The target is a BrnT family toxin from Nitrosomonas. Its binding site combines a strand and the loop leading into it with a helix near the end of the chain, and the binder is a 63-residue miniprotein. All structures and outcomes here are computed predictions, plausible but untested by experiment.

Target sequence: MRYEWNPDKDKANLKKHGIGFNEACQIFKNDVFTWIDNRKNYNETRKISIGSLDGEIIIVVVHTDRNGLTRIISARPAKIKERRLYNEHFKKTSEGN

Starting binder: SNRHINLYAFRFKDFEVFIEFVSEGEYIIYLLKDDSDGVQKYEVKAKSRNEAREIAKRLIEQQ

This is the structural model for those sequences.
């Protein structure tokens, strides 16, 4: 999978949220939930993915598909309900968490 | 593990709803109420995503 992004947005996102887009795209190597972002009428289909960095930090990434690439638009830490949604499905183990 | 699961998302009343297709006839519904930190999870039998959506609405209406 190949990624792209606007460098100025990457820098702003790092300053605001402590998450660079090179790190954010790593969630796609692990378990993720993805849905279509219907919050606004965008000129393109935007998707929201929730995933884990290093098995510890759950983040939310807004992205779109462009010319066979995944364009990263923004990334932020997951809120409590988003973390619970993710953990309810992916963090259970055979030991009965 | 690297499971990539697509969800169908919509709002109904004071809930954010996510629906996961598991397999033919099997869906998972997640209900996230606006004023709560909890997530409700329901494994349901449904013939389609539209039927699962209607089930989710009924689950919310019963609360």

In the starting design, the binder's first residues pair backbone to backbone with the target's Val32 and Thr34. The binder's sheet covers the target's Phe33 and Trp35 and reaches across to the helix bearing Lys81, Leu85 and His89.

What happens with I28K, a swap in the binder's fourth strand, where Ile28 only grazes the target's His89?

The variant is predicted to bind worse than the starting design and is set aside. Lysine makes the same marginal contact, so the interface offers no clear explanation. Isoleucine may be better at supporting the binder's own sheet.

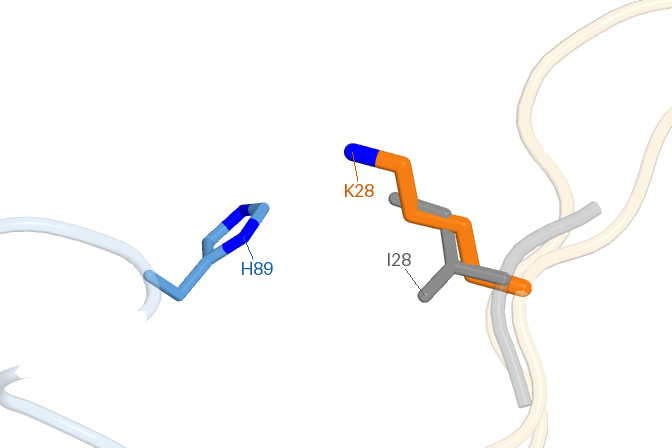
I28K beside the target's His89, with the old side chain in gray, the new one in orange and the target in blue. The close-ups each come from a single predicted structure, whose polar contacts are dashed; the text counts only contacts that most of the models share.

What does K33P do, given that the binder's Lys33 hydrogen-bonds through its backbone to the target's Lys81?

Predicted binding is essentially unchanged, and the starting design stays. Proline keeps that bond, although the binder's neighboring Asp34 loses its own backbone bond to Lys81. The side chain of Lys33 seems dispensable.

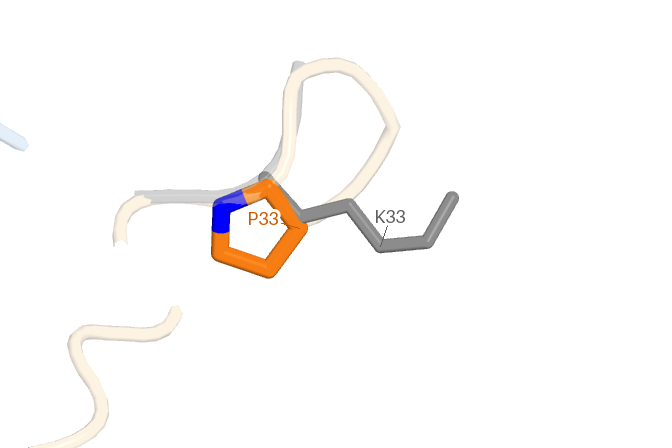
K33P, with no target residue near enough to be drawn.

The binder's Leu7 rests against the target's Phe33 and Trp35 and pairs with the backbone of Thr34. How does L7K fare?

The predicted effect is strongly negative, and the variant cannot be placed reliably on the target. A flexible, charged side chain is probably a poor substitute for leucine's fit against these aromatic rings.

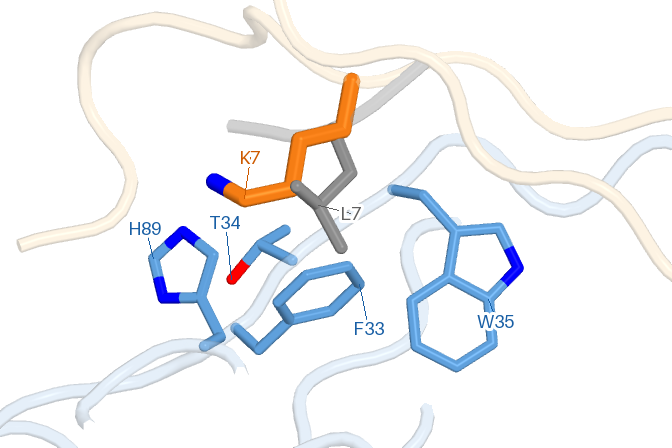
L7K with the target's Phe33, Thr34, Trp35 and His89.

What about I28S, which puts a small polar residue where the binder's Ile28 brushes the target's His89?

It is predicted to bind worse. Serine makes no lasting contact with the target. Since both lysine and serine fall short at a position so little involved in the interface, a hydrophobic, strand-favoring residue may be needed for the binder's fold.

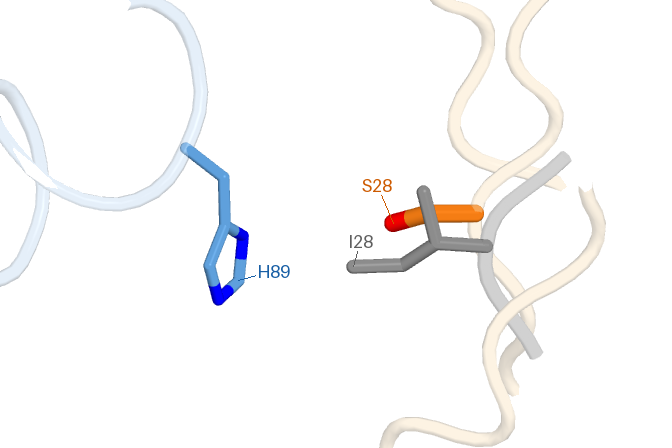
I28S near the target's His89.

In the binder's fourth strand, Tyr30 lies against the target's Leu85 and hydrogen-bonds to His89. What follows when Y30F removes its hydroxyl?

This variant is predicted to bind better and becomes the best design so far. The hydrogen bond is gone, but the ring now nestles among the target's Phe33, Leu85 and His89. That largely nonpolar junction of strand and helix probably accommodates a plain ring more easily than one bearing a polar group.

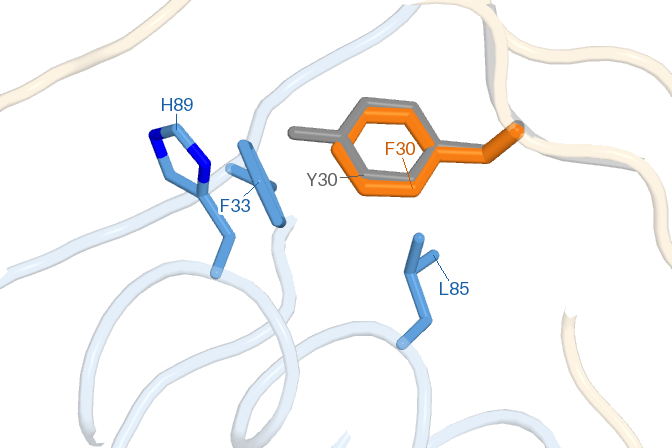
Y30F among the target's Phe33, Leu85 and His89.

How does I5V+K33P+G38A compare? The binder's Ile5 pairs with the backbone of the target's Val32 and Thr34 and touches Phe33 and Phe90. Its Lys33 backbone bonds to the target's Lys81, and its Gly38 skims Lys81 and Arg84.

The predicted effect is positive, and all three swaps join Y30F in the best design so far. Each new residue keeps its predecessor's contacts, while the binder's His4 loses a hydrogen bond to the backbone of the target's Asn30. The contacts do not explain the gain. Proline and alanine might stiffen the binder, but no single swap can take the credit.

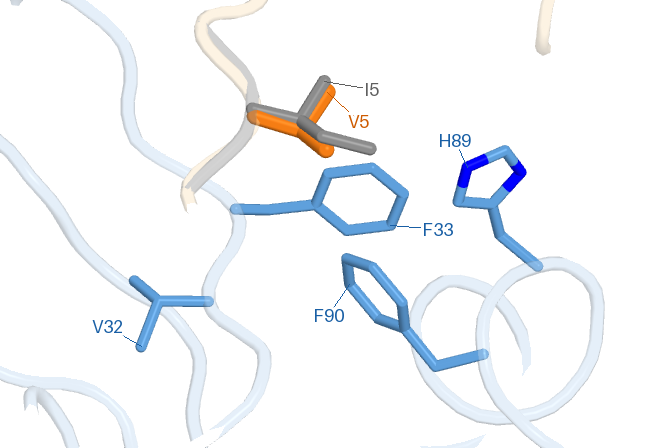
I5V with the target's Val32, Phe33, His89 and Phe90.

What does L7V do where the binder's Leu7 meets the target's Phe33, Trp35 and the backbone of Thr34?

The design is predicted to bind much worse. Valine retains these contacts, and the binder's His4, Val5 and Phe18 even gain contacts with the target's Val32, His89 and Phe33, respectively. The cause is not evident from this, though a shorter side chain that branches next to the backbone may fill the space less well.

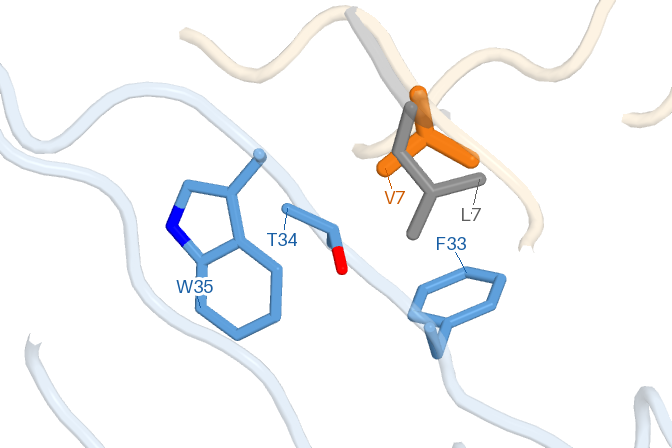
L7V beside the target's Phe33, Thr34 and Trp35.

The binder's Phe18, in its third strand, sits against the target's Trp35 and Leu85. What is the effect of F18L?

The predicted effect is negative. Leucine reaches both partners, and the binder's Val39 gains contact with the target's Lys81. A broad, flat ring probably covers this patch better than a smaller aliphatic group does.

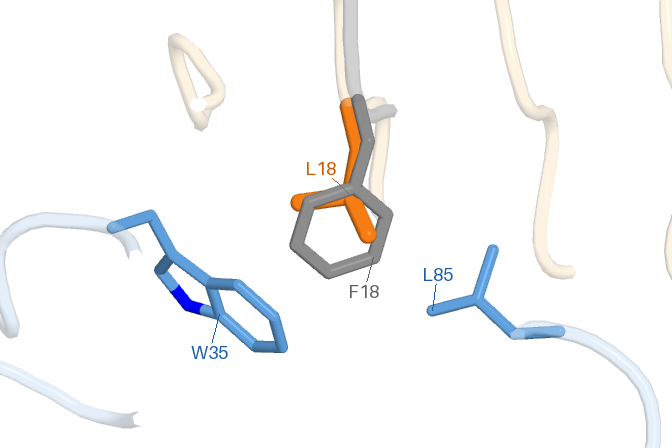
F18L with the target's Trp35 and Leu85.

What comes of F18M+L32H+S36P? The binder's Phe18 touches the target's Trp35 and Leu85, its Leu32 leans on the target's Lys81, and its Ser36 backbone hydrogen-bonds to that same lysine.

Predicted binding is far worse, and no dependable arrangement of the complex emerges. Losing a ring, making a hydrophobic position more polar and constraining a loop could each contribute, but this trial cannot separate them.

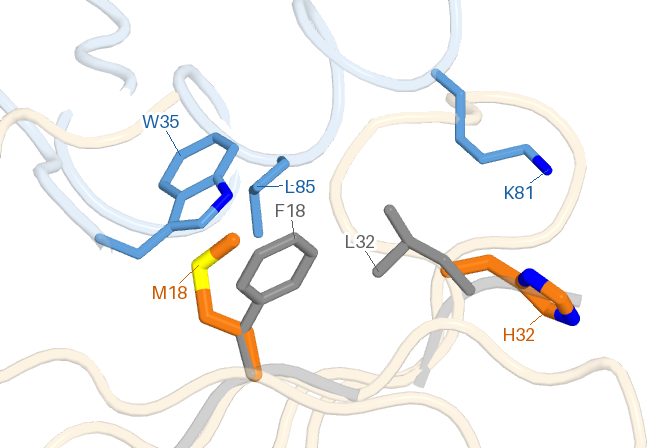
F18M+L32H, with the variant laid onto the earlier design's pose near the target's Trp35, Lys81 and Leu85.

Near the binder's N-terminus, Asn2 touches the target's Asn30 and bonds through its backbone to Asp31. How does N2Y turn out?

It is predicted to bind worse. Tyrosine lies against the target's Lys29 and Asn30, and the binder's His4 regains its bond to the Asn30 backbone. However, the target's Asp31 loses hydrogen bonds from binder positions 1 and 2, along with its packing and salt bridge with the binder's Arg3. The bulky ring seems to gain its contacts at the expense of this polar network.

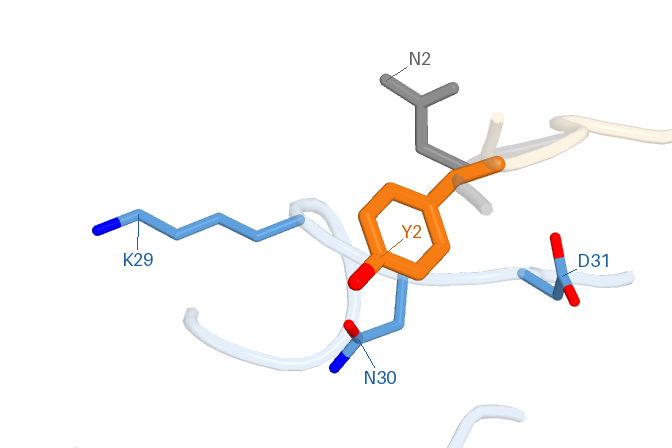
N2Y beside the target's Lys29, Asn30 and Asp31.

The binder's Arg3 forms a salt bridge with the target's Asp31, rests against Asp31 and Phe90, and makes backbone hydrogen bonds to Asp31 and Val32. What happens when R3E reverses its charge?

The predicted effect is large and negative. The binder shifts, bringing its Glu3 against the target's Phe28 and His63. Its Ser1, Asn2 and His4 lose hydrogen bonds, while its Val5 meets the target's Lys47 and its Asn6 bonds to the target's strand. Repulsion from Asp31, in place of attraction, is a likely cause.

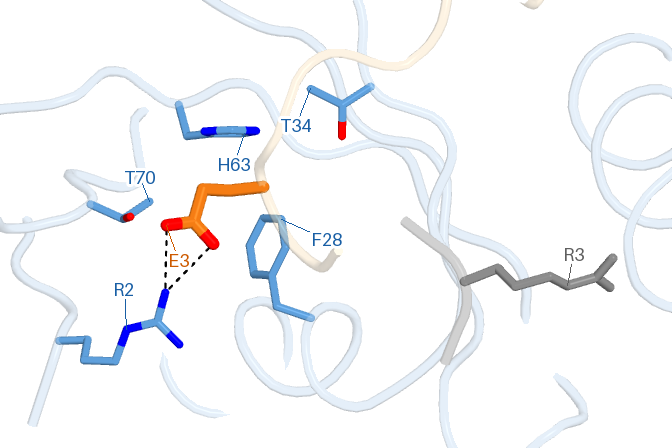
R3E, with the old binder laid onto the new pose near the target's Arg2, Phe28, Thr34, His63 and Thr70.

How does L7M fare, replacing the binder's Leu7 against the target's Phe33, Thr34 and Trp35?

This variant is predicted to bind far worse. Methionine keeps the backbone bond to Thr34 and the contact with Phe33 but loses Trp35. Together with the lysine and valine trials, this suggests that the site selects for leucine's shape as well as its hydrophobicity.

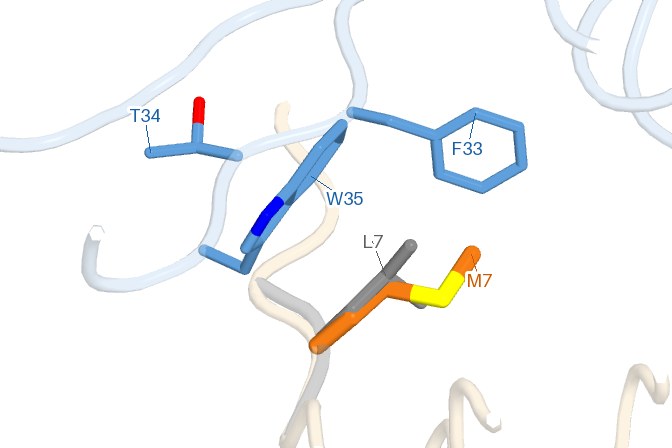
L7M with the target's Phe33, Thr34 and Trp35.

What does F18L+E20D+P33F do? In the best design so far, the binder's Phe18 touches the target's Trp35 and Leu85, its Glu20 hydrogen-bonds to His89, and its Pro33 backbone bonds to Lys81.

The predicted effect is strongly negative. Leu18 and Phe33 of the binder keep the earlier contacts, but its Asp20 scarcely reaches His89, and its Lys41 no longer rests on the target's Glu88. F18L is unfavorable alone, so it probably contributes, with the other swaps apparently adding to the cost.

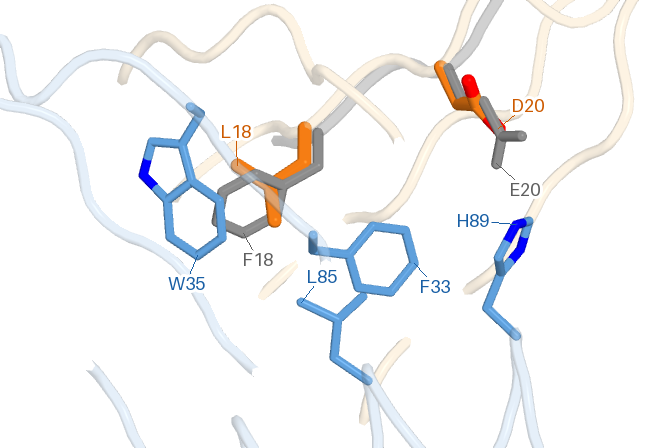
F18L+E20D with the target's Phe33, Trp35, Leu85 and His89.

The binder's Leu32, in the fourth strand, lies along the target's Lys81. What changes with L32R?

The design is predicted to bind much worse. Arginine still touches Lys81, and the binder's Asp34 recovers its backbone bond to it. Leucine probably suits the nonpolar stem of that lysine, whereas arginine brings like charges together.

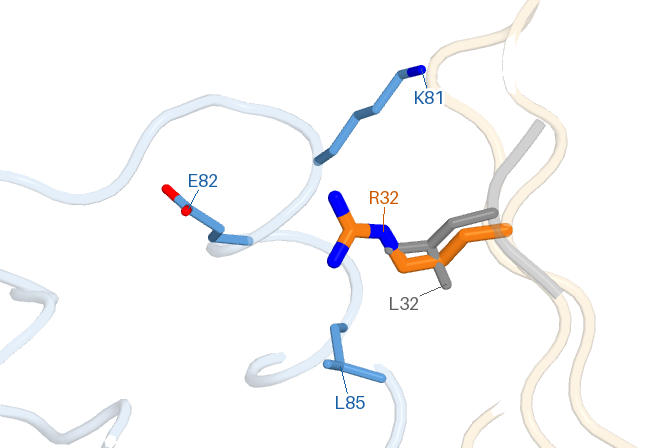
L32R near the target's Lys81, Glu82 and Leu85.

What does E20D do alone, shortening the binder's Glu20, which hydrogen-bonds from the third strand to the target's His89?

Its predicted effect is negative. Here aspartate keeps the bond, so the contacts leave the result unexplained. Given its marginal reach in the earlier combination, the longer glutamate may meet the histidine with less strain.

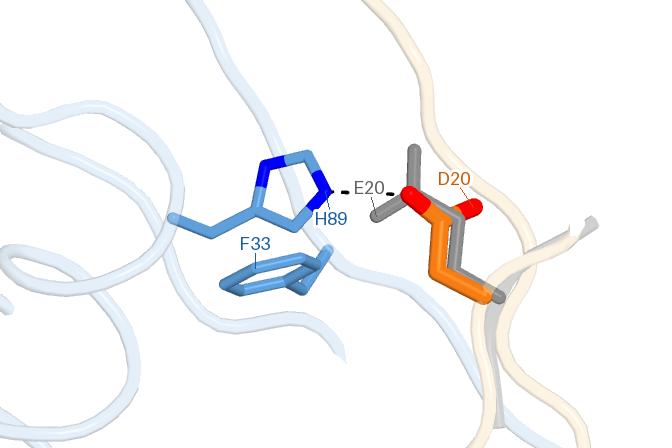
E20D beside the target's Phe33 and His89.

In the binder's first strand, Asn6 makes only glancing contact with the target's Thr34. How does N6E compare?

It is predicted to bind better, and the swap is carried into the best design so far. Glutamate lightly touches both Thr34 and the target's Lys47. No salt bridge appears, but a negative charge near that lysine could provide a longer-range attraction.

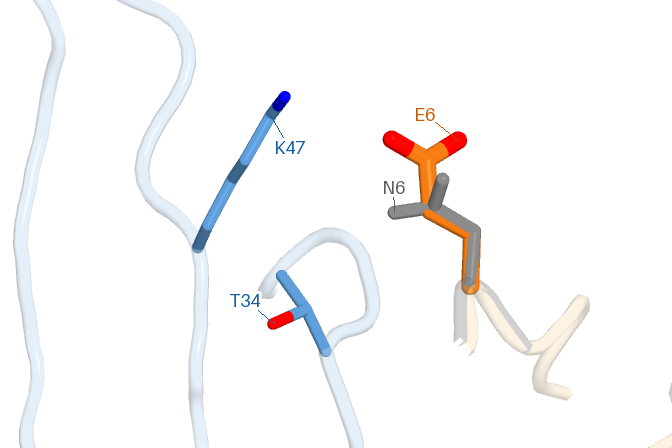
N6E near the target's Thr34 and Lys47.

What follows from F30L, where the binder's Phe30 sits among the target's Phe33, Leu85 and His89?

Predicted binding becomes far worse. Leucine holds on to Leu85 only. With tyrosine also less favored here, the position appears to need both the reach of a ring and a nonpolar tip.

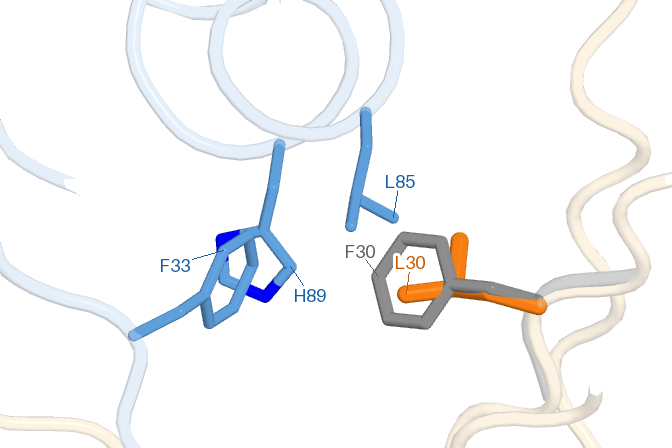
F30L among the target's Phe33, Leu85 and His89.

The binder's Val5 pairs with the backbone of the target's Val32 and Thr34 and touches Phe33 and Phe90. What is the effect of V5R?

The variant is predicted to bind much worse. Arginine keeps those contacts, and the binder's His4 gains one with Val32. Yet the binder's Asn2 loses its backbone bond to the target's Asp31, and its Arg3 no longer lies snugly against Asp31 and Phe90. A long, charged side chain in this aromatic patch probably crowds its neighbors.

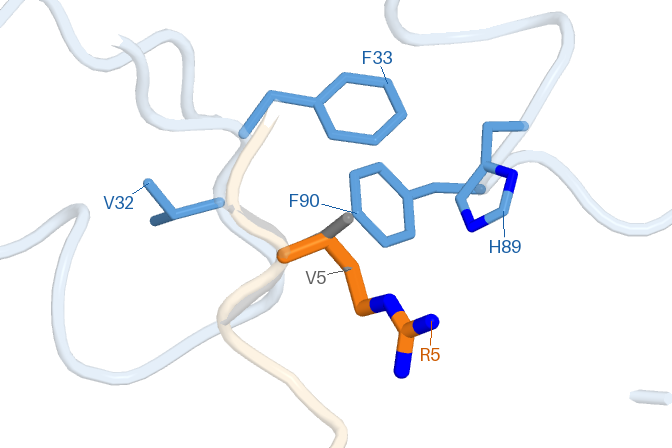
V5R with the target's Val32, Phe33, His89 and Phe90.

The best design overall carries I5V+N6E+Y30F+K33P+G38A. It is predicted to bind far better than the starting design, and its interface is modelled with confidence.

Final binder: SNRHVELYAFRFKDFEVFIEFVSEGEYIIFLLPDDSDAVQKYEVKAKSRNEAREIAKRLIEQQ

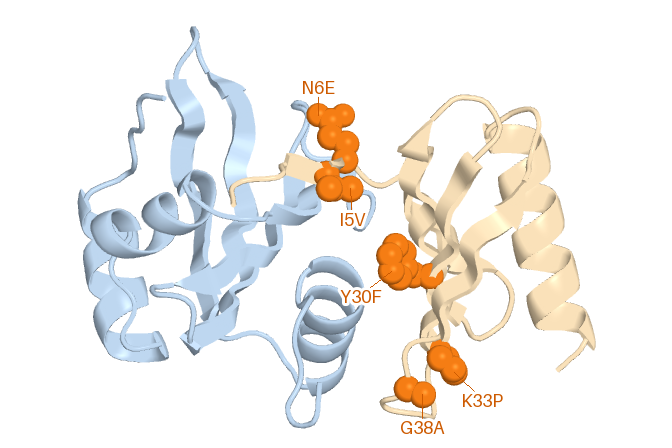
The whole final complex, with the target in pale blue, the binder in pale orange and the side chains that differ from the start as orange spheres.

What, then, does this target want from a binder?

The predictions favor backbone pairing of binder positions 3, 5 and 7 with the target's Val32 and Thr34, backed by closely fitted hydrophobic side chains. On the binder, that means a compact nonpolar residue at 5 for the target's Phe33 and Phe90, and leucine at 7 for Phe33 and Trp35. It also means phenylalanine at 18 for Trp35 and Leu85, phenylalanine at 30 for Phe33, Leu85 and His89, and leucine at 32 along Lys81.

Around this core, they favor the binder's Asn2 and Arg3 by the target's Asp31, glutamate at 6 near Lys47, and glutamate at 20 reaching His89. Isoleucine is preferred at 28, perhaps for the fold, while the binder's Val5, Pro33 and Ala38 are supported as an improvement only together. The predictions argue against positive charges at 5, 7 and 32, a negative charge at 3, a bulky ring at 2, and shorter side chains at 7, 18, 20 and 30, even when the replacement looks conservative.